Biochemist: The target is a HEPN domain-containing protein from Aquificota.

Target sequence: MSKGFLKTAEQLYELGKKSRGEKSEFAFRSAISRAYYGVLWYIRDFYKLRESEDLHKIVLKQIDKKHGLLVKKLFLELKYARVDADYKKKNLKDIKLIDKNTAGYYIKLANALIKYIERGL

Starting binder: MRLDLSGLSPRERRRVRRYYREAVPMANLFVASLRRRTGGRLSPAELRAQRREDILALMAVFAAMD

Predicted starting complex, target first:
Amino acid sequence: MSKGFLKTAEQLYELGKKSRGEKSEFAFRSAISRAYYGVLWYIRDFYKLRESEDLHKIVLKQIDKKHGLLVKKLFLELKYARVDADYKKKNLKDIKLIDKNTAGYYIKLANALIKYIERGL
Amino acid sequence: MRLDLSGLSPRERRRVRRYYREAVPMANLFVASLRRRTGGRLSPAELRAQRREDILALMAVFAAMD
């Protein structure tokens, strides 16, 4: 499940780079959203947490319990980016804030978080 | 921001500087997000302090991945 979301995030990132205008922006926004869910499902699977409608809250509690403030901060930053990508369309300025570099950095963050957790850190 | 590199070998200094270069753009995104979420109510000093913390956190993650 998490591998599929991260692969999709990377495919959407490549699509964004090959696209123009609004299509490129939406591809980058979608890439961030998929990267977030890739991490969310990875952590669920890694700790064998049960599926529920409150998966975000369950995952966040697990991070608090097992990893502390550092990993929690980075996970929340990725969540905030996902919320912006999915819901923040107040004006053209918000659309322009999610570009190639922003999406690339959040995909890198998602991969780093998974590796950090995998290594027991 | 000033990095304390005292006591580090040349190789260790190169690694720390690399982690710093990689962390800065992400920390800038985090601070921009924080500024938006708080409606610009944080002072420049508070934002700089949070940026420093974010840079150090990201550098720690990058070091652990090496």

Structural biologist: All structures and binding outcomes here are computed predictions, not measurements.

Biochemist: What does P25N/V61H do to the starting binder?

Structural biologist: Predicted binding is far weaker. Binder P25, in helix 1, rests on target Y105, and V61, in helix 2, sits against target L70, L74 and Y116. The variant has no reliable placement. Polar side chains may suit these greasy surfaces poorly, but neither swap is isolated.

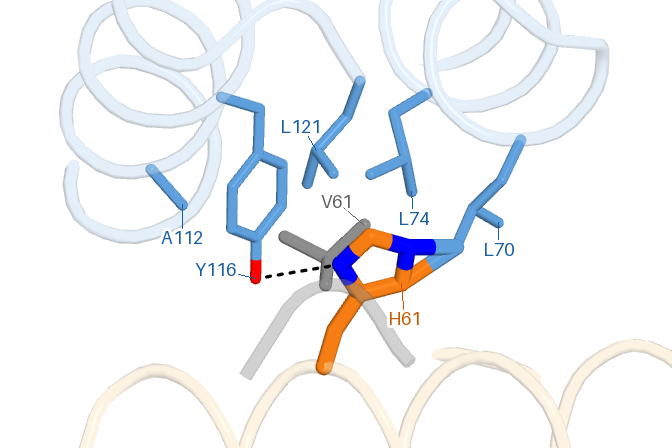
V61H near target L70, L74 and Y116, with the old side chain gray, the new one orange and target residues blue. Dashes in these pictures mark polar contacts in a single prediction; the discussion ignores those that don't recur across predictions.

Biochemist: What about F30R/R36E, both in helix 1?

Structural biologist: Computed binding drops sharply. Binder F30 lies against target L74, E77, Y106 and L109, while R36 forms a salt bridge with target D84. The model cannot settle on a complex. Burying a charge or placing an acid opposite D84 could each be responsible.

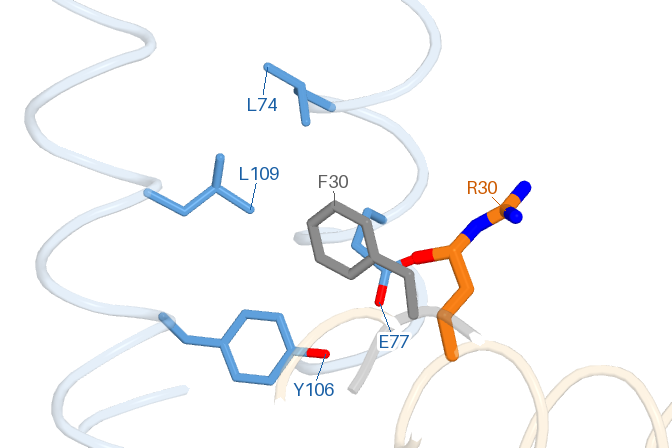
F30R beside target L74, E77, Y106 and L109.

Biochemist: And a new aromatic in each helix, R37F/M65Y?

Structural biologist: By the model, that is much less likely to bind. Binder R37 leans on target Y80, though near the like charge of K73. Binder M65 touches target A112 and K115, and its backbone hydrogen-bonds to R119. The variant's position is too uncertain to say which ring is unwelcome.

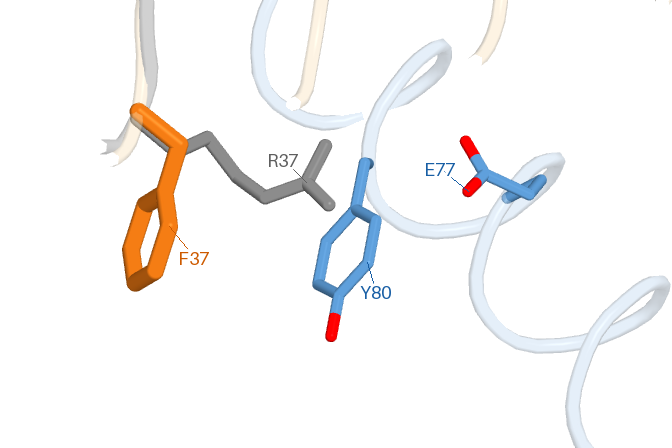
R37F overlaid on the parent's pose, with target E77 and Y80.

Biochemist: How does Q50A in helix 2 fare?

Structural biologist: It is inferior by the score. The glutamine only grazes target K73, and alanine makes no consistent contact. Binder M65 also loses its packing against target K115, though these small changes offer no clear explanation.

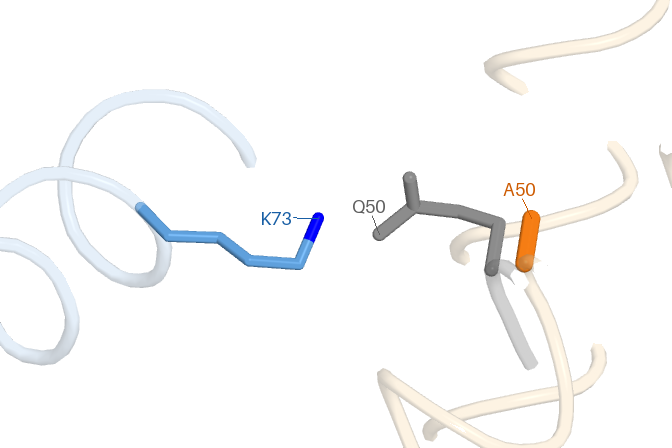
Q50A with target K73.

Biochemist: What happens with M65E, near the end of helix 2?

Structural biologist: Computed binding goes down. Glutamate still touches target A112, but the packing on K115 and the backbone hydrogen bond to R119 disappear. No salt bridge forms with those basic neighbours, so methionine's flexible, nonpolar chain seems more useful here than a negative charge.

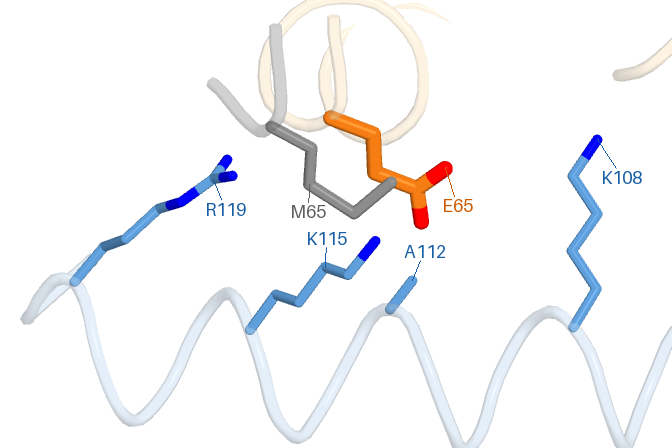
M65E among target K108, A112, K115 and R119.

Biochemist: The next round is F30W. What is the result?

Structural biologist: Predicted binding is much weaker. Tryptophan keeps target L74 and E77, reaches K73 and hydrogen-bonds to Y106, but gives up L109. Binder E22 and M26 both lose target K108, and binder L58 loses target L74. The larger ring probably pushes the surrounding interface out of place.

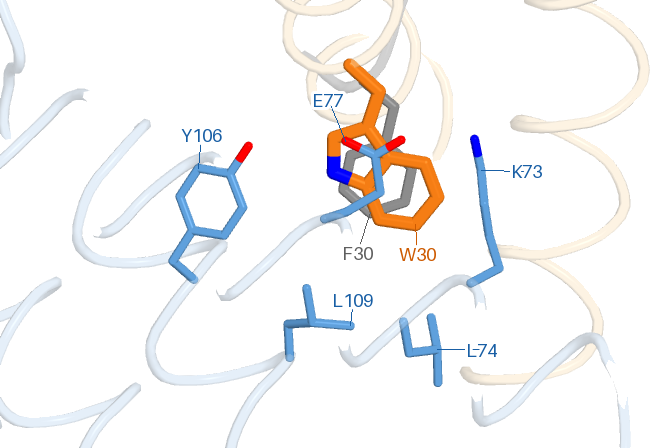
F30W with target K73, L74, E77, Y106 and L109.

Biochemist: And F30Y/V61L?

Structural biologist: The model finds it less likely to bind. Tyrosine keeps phenylalanine's partners and adds a hydrogen bond to the backbone of target Y105. Leucine retains target L74 and Y116, exchanging L70 for A112 and L113. Further contacts appear elsewhere, so the contacts alone do not explain the decline.

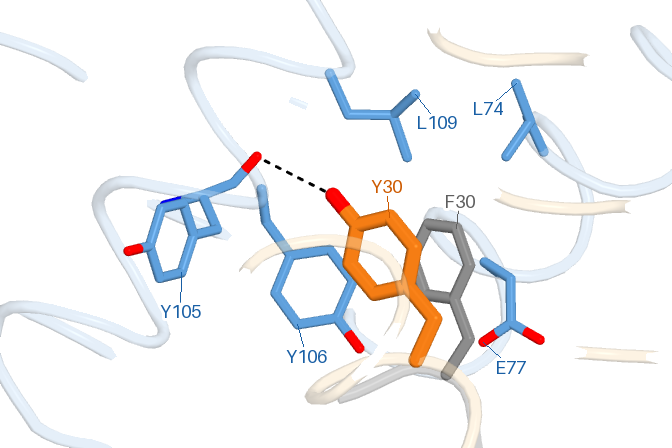
F30Y with target L74, E77, Y105, Y106 and L109.

Biochemist: What does R36Y do in helix 1?

Structural biologist: It is far inferior by the score. Tyrosine cannot replace arginine's salt bridge to target D84, and no dependable binding arrangement emerges. That charge pair probably matters, which also fits the round containing R36E.

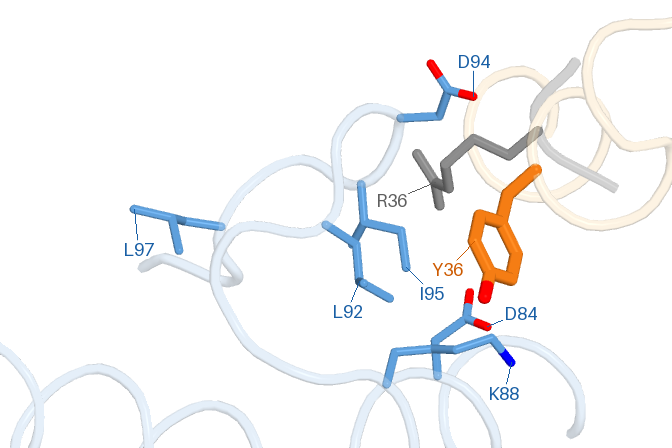
R36Y near target D84, K88, L92 and L97.

Biochemist: How about V61L on its own?

Structural biologist: Predicted binding is stronger, and this becomes the parent sequence. Leucine stays on target L74 and Y116 but leaves L70, and binder A64 loses its backbone hydrogen bond to target R119. Binder R37 no longer sits close to target K73, so reduced repulsion may help. The result also points to F30Y as the liability in the earlier pair, perhaps because its hydroxyl is costly to bury.

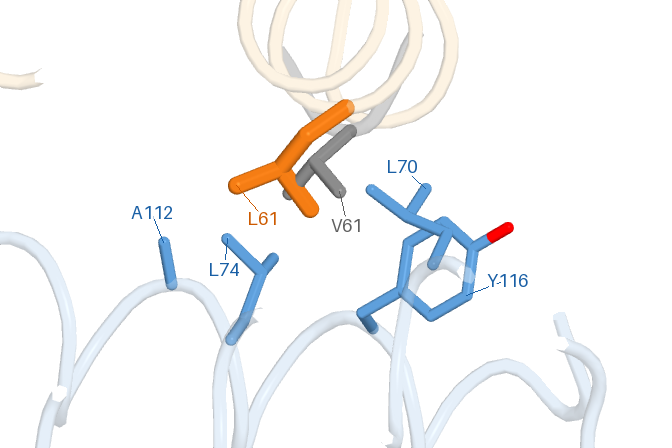
V61L with target L70, L74, A112 and Y116.

Biochemist: What comes of S33N/Q50A, a swap in each helix?

Structural biologist: Computed binding goes up, and both swaps join V61L in the parent sequence. Serine only brushes target E77, Y80 and D84, whereas the longer asparagine hydrogen-bonds to target Y106. The backbone of binder A50 bonds to target K73, binder A57 gains target L70 and L74, and binder L61 gains target L113. Since Q50A alone is unfavourable in the starting binder, asparagine is the likelier contributor, though this round does not isolate it.

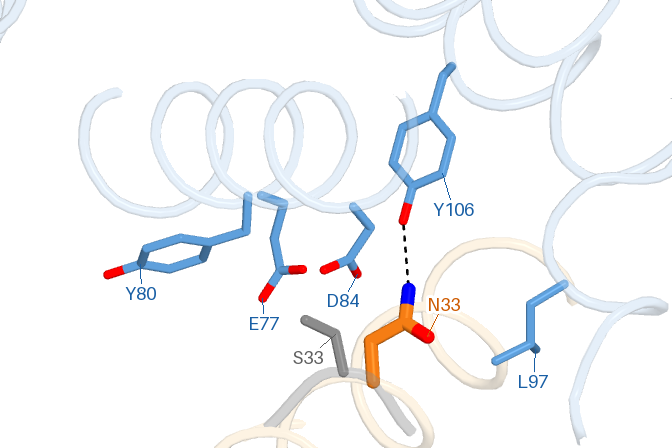
S33N with target E77, Y80, D84 and Y106.

Biochemist: Where does F30M leave things?

Structural biologist: With far weaker predicted binding. Methionine touches target L74 and E77 but misses Y106 and L109. A flexible hydrophobic chain apparently cannot fill the space as phenylalanine's flat ring does.

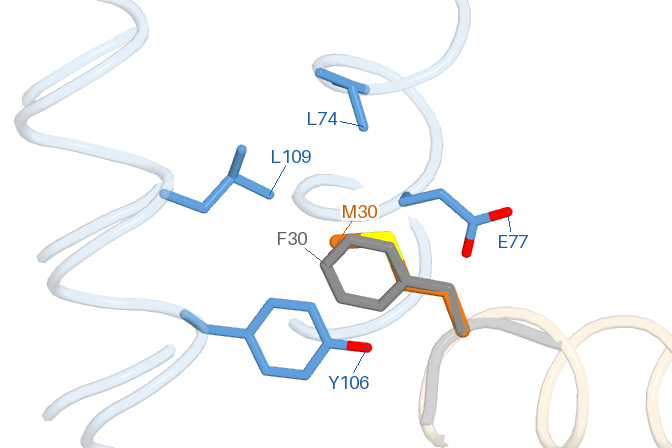
F30M beside target L74, E77, Y106 and L109.

Biochemist: And A57L, in helix 2?

Structural biologist: Computed binding falls steeply. Alanine fits against target L70 and L74, while leucine keeps only L70. Binder L29, F30 and A50 also lose their links to target T102, L109 and K73, respectively. The extra bulk probably wedges the surfaces apart.

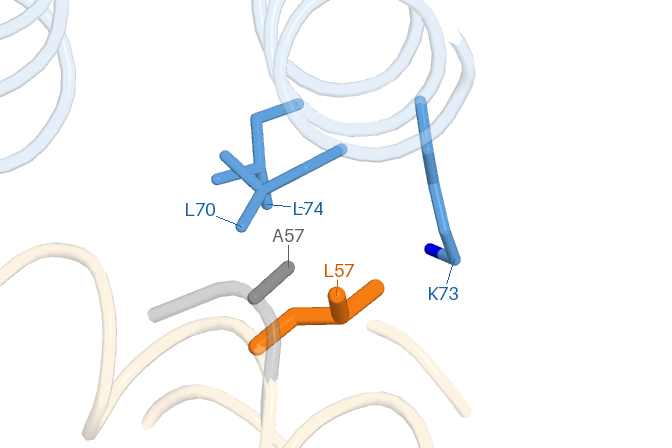
A57L with target L70, K73 and L74.

Biochemist: What about the neighbouring swap, L58N?

Structural biologist: That design is much less likely to bind, by the model. Leucine lies against target L74, and the variant has no trustworthy pose. A polar amide is presumably a poor partner for that hydrocarbon side chain.

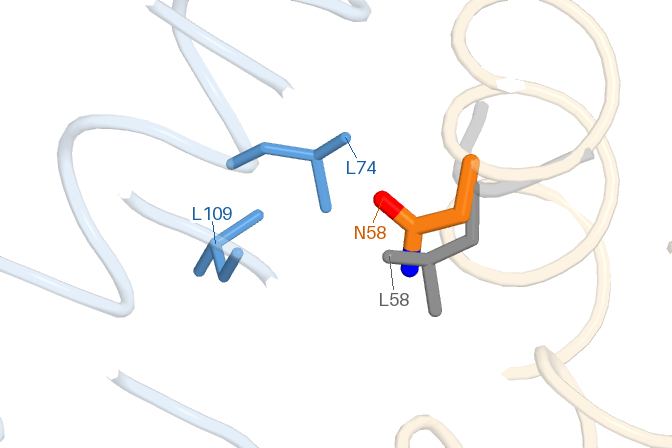
L58N overlaid on the parent's pose, with target L74 and L109.

Biochemist: How does A50L/A57P turn out?

Structural biologist: By the score it is greatly inferior. In the parent sequence, the A50 backbone bonds to target K73 and A57 meets target L70 and L74; the variant cannot be placed reliably. Proline may disrupt helix 2, but leucine's effect cannot be separated from it.

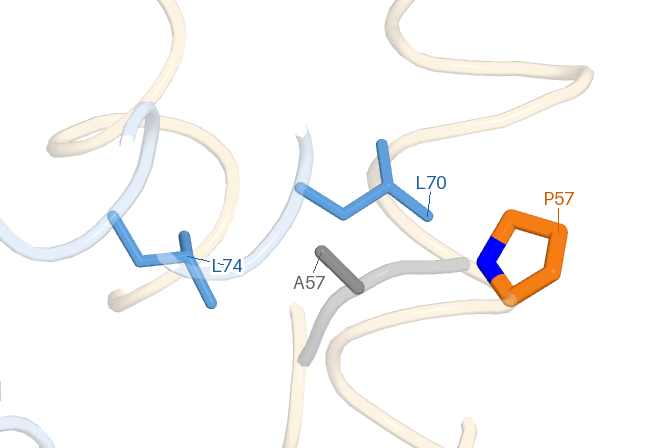
A57P overlaid on the parent's pose, with target L70 and L74.

Biochemist: What does the charge reversal E53K do?

Structural biologist: Predicted binding is about the same, so the parent sequence stays. This helix 2 glutamate skims target L70 and K73, and lysine skims only L70. Binder L29 loses target T102 and binder A50 loses its bond to target K73, suggesting that neither contact is essential.

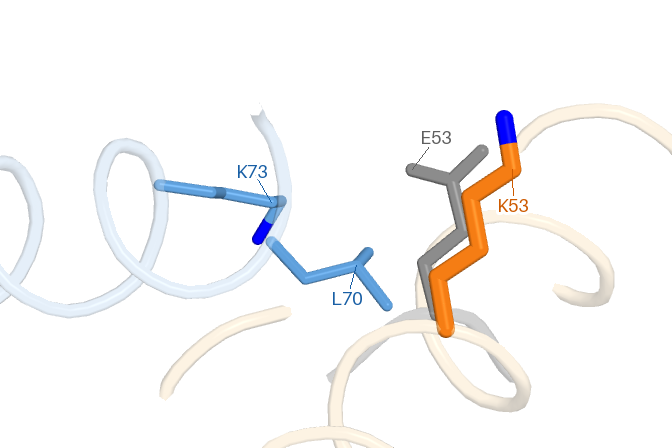
E53K with target L70 and K73.

Biochemist: And F62L, further along that helix?

Structural biologist: Computed binding goes down a long way. Phenylalanine covers target K108 and A112, while leucine hardly reaches K108. The broad ring seems necessary to span the alanine and the lysine's hydrocarbon stem.

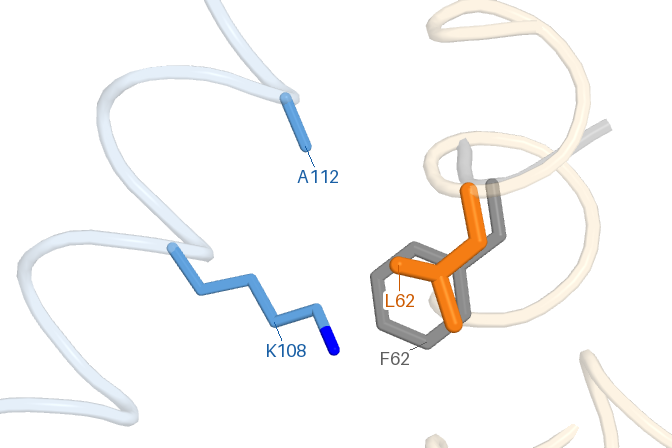
F62L with target K108 and A112.

Biochemist: Back in helix 1, what happens with N33W?

Structural biologist: Predicted binding is far weaker. Asparagine hydrogen-bonds to target Y106, whereas tryptophan yields no convincing complex. Its bulky ring probably cannot fit where serine and asparagine do.

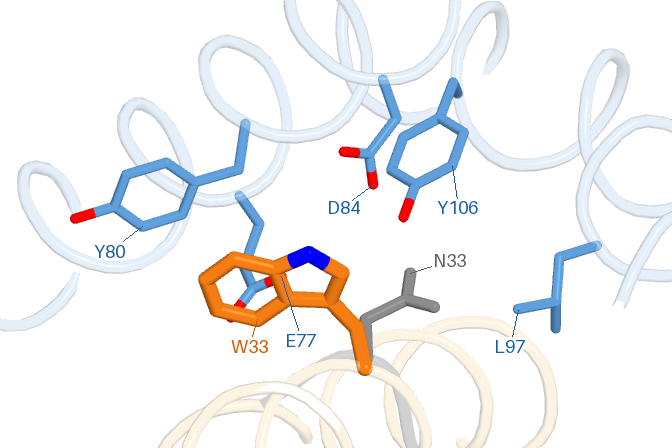
N33W overlaid on the parent's pose, with target E77, Y80, D84 and Y106.

Biochemist: What about L61V, restoring the original residue?

Structural biologist: It is superior by the score and becomes the parent sequence. Valine keeps target L74, A112 and Y116 but releases L113. Binder M26, L29 and F30 lose target L109, T102 and L74, respectively, so the contacts do not explain the gain. Since leucine is favoured before S33N/Q50A, the preference here seems to depend on the rest of the interface.

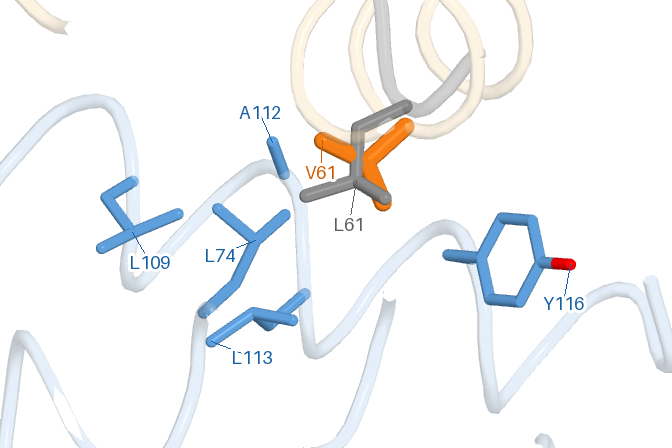
L61V with target L74, A112, L113 and Y116.

Biochemist: How does R37K/A60E fare?

Structural biologist: The model makes it far less likely to bind. In the parent sequence, R37 in helix 1 forms a salt bridge with target E77 and rests on Y80, while A60 in helix 2 just reaches target Y116. The variant's placement is unresolved. Lysine lacks arginine's flat charged group, and glutamate adds bulk and charge; either could matter.

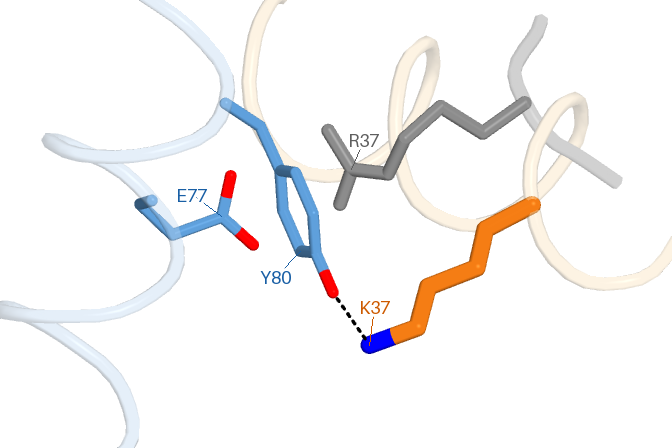
R37K with target E77 and Y80.

Biochemist: Which design is best overall?

Structural biologist: The starting binder with S33N/Q50A, whose predicted binding is far stronger than at the outset. It differs from the Q50A variant only by S33N, which supports crediting asparagine in that setting.

Its sequence: MRLDLSGLSPRERRRVRRYYREAVPMANLFVANLRRRTGGRLSPAELRAARREDILALMAVFAAMD

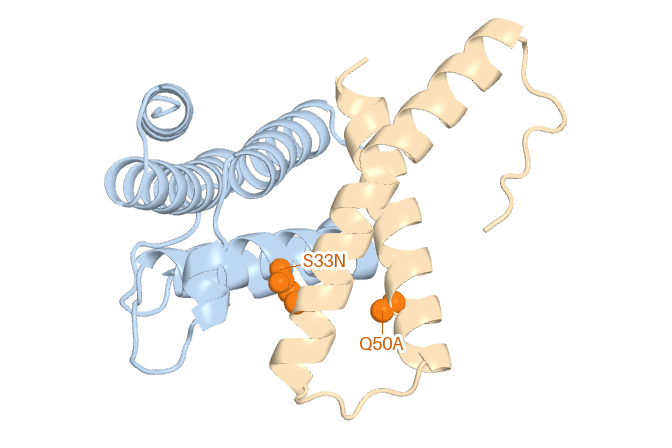
The whole complex, with the target pale blue, the binder pale orange and the side chains changed by S33N/Q50A as orange spheres.

Biochemist: So what does this target want from a binder?

Structural biologist: The predictions favour a closely fitted hydrophobic face spanning both helices. That means phenylalanine at binder position 30 against target Y106 and L109, leucine at 58 against target L74, and phenylalanine at 62 and methionine at 65 around target A112. Position 57 is best kept small. Position 61 takes a branched nonpolar residue against target L74 and Y116, with valine preferred alongside S33N/Q50A.

Around that core, they favour asparagine at 33 to hydrogen-bond with target Y106, arginine at 36 near target D84 and, less certainly, arginine at 37 against target E77 and Y80. Position 53 tolerates either charge. They disfavour extra bulk at 33 or 57, polar replacements at 58 or 65, loss of the ring at 62, and even close substitutes for binder F30, including those that add a hydrogen bond.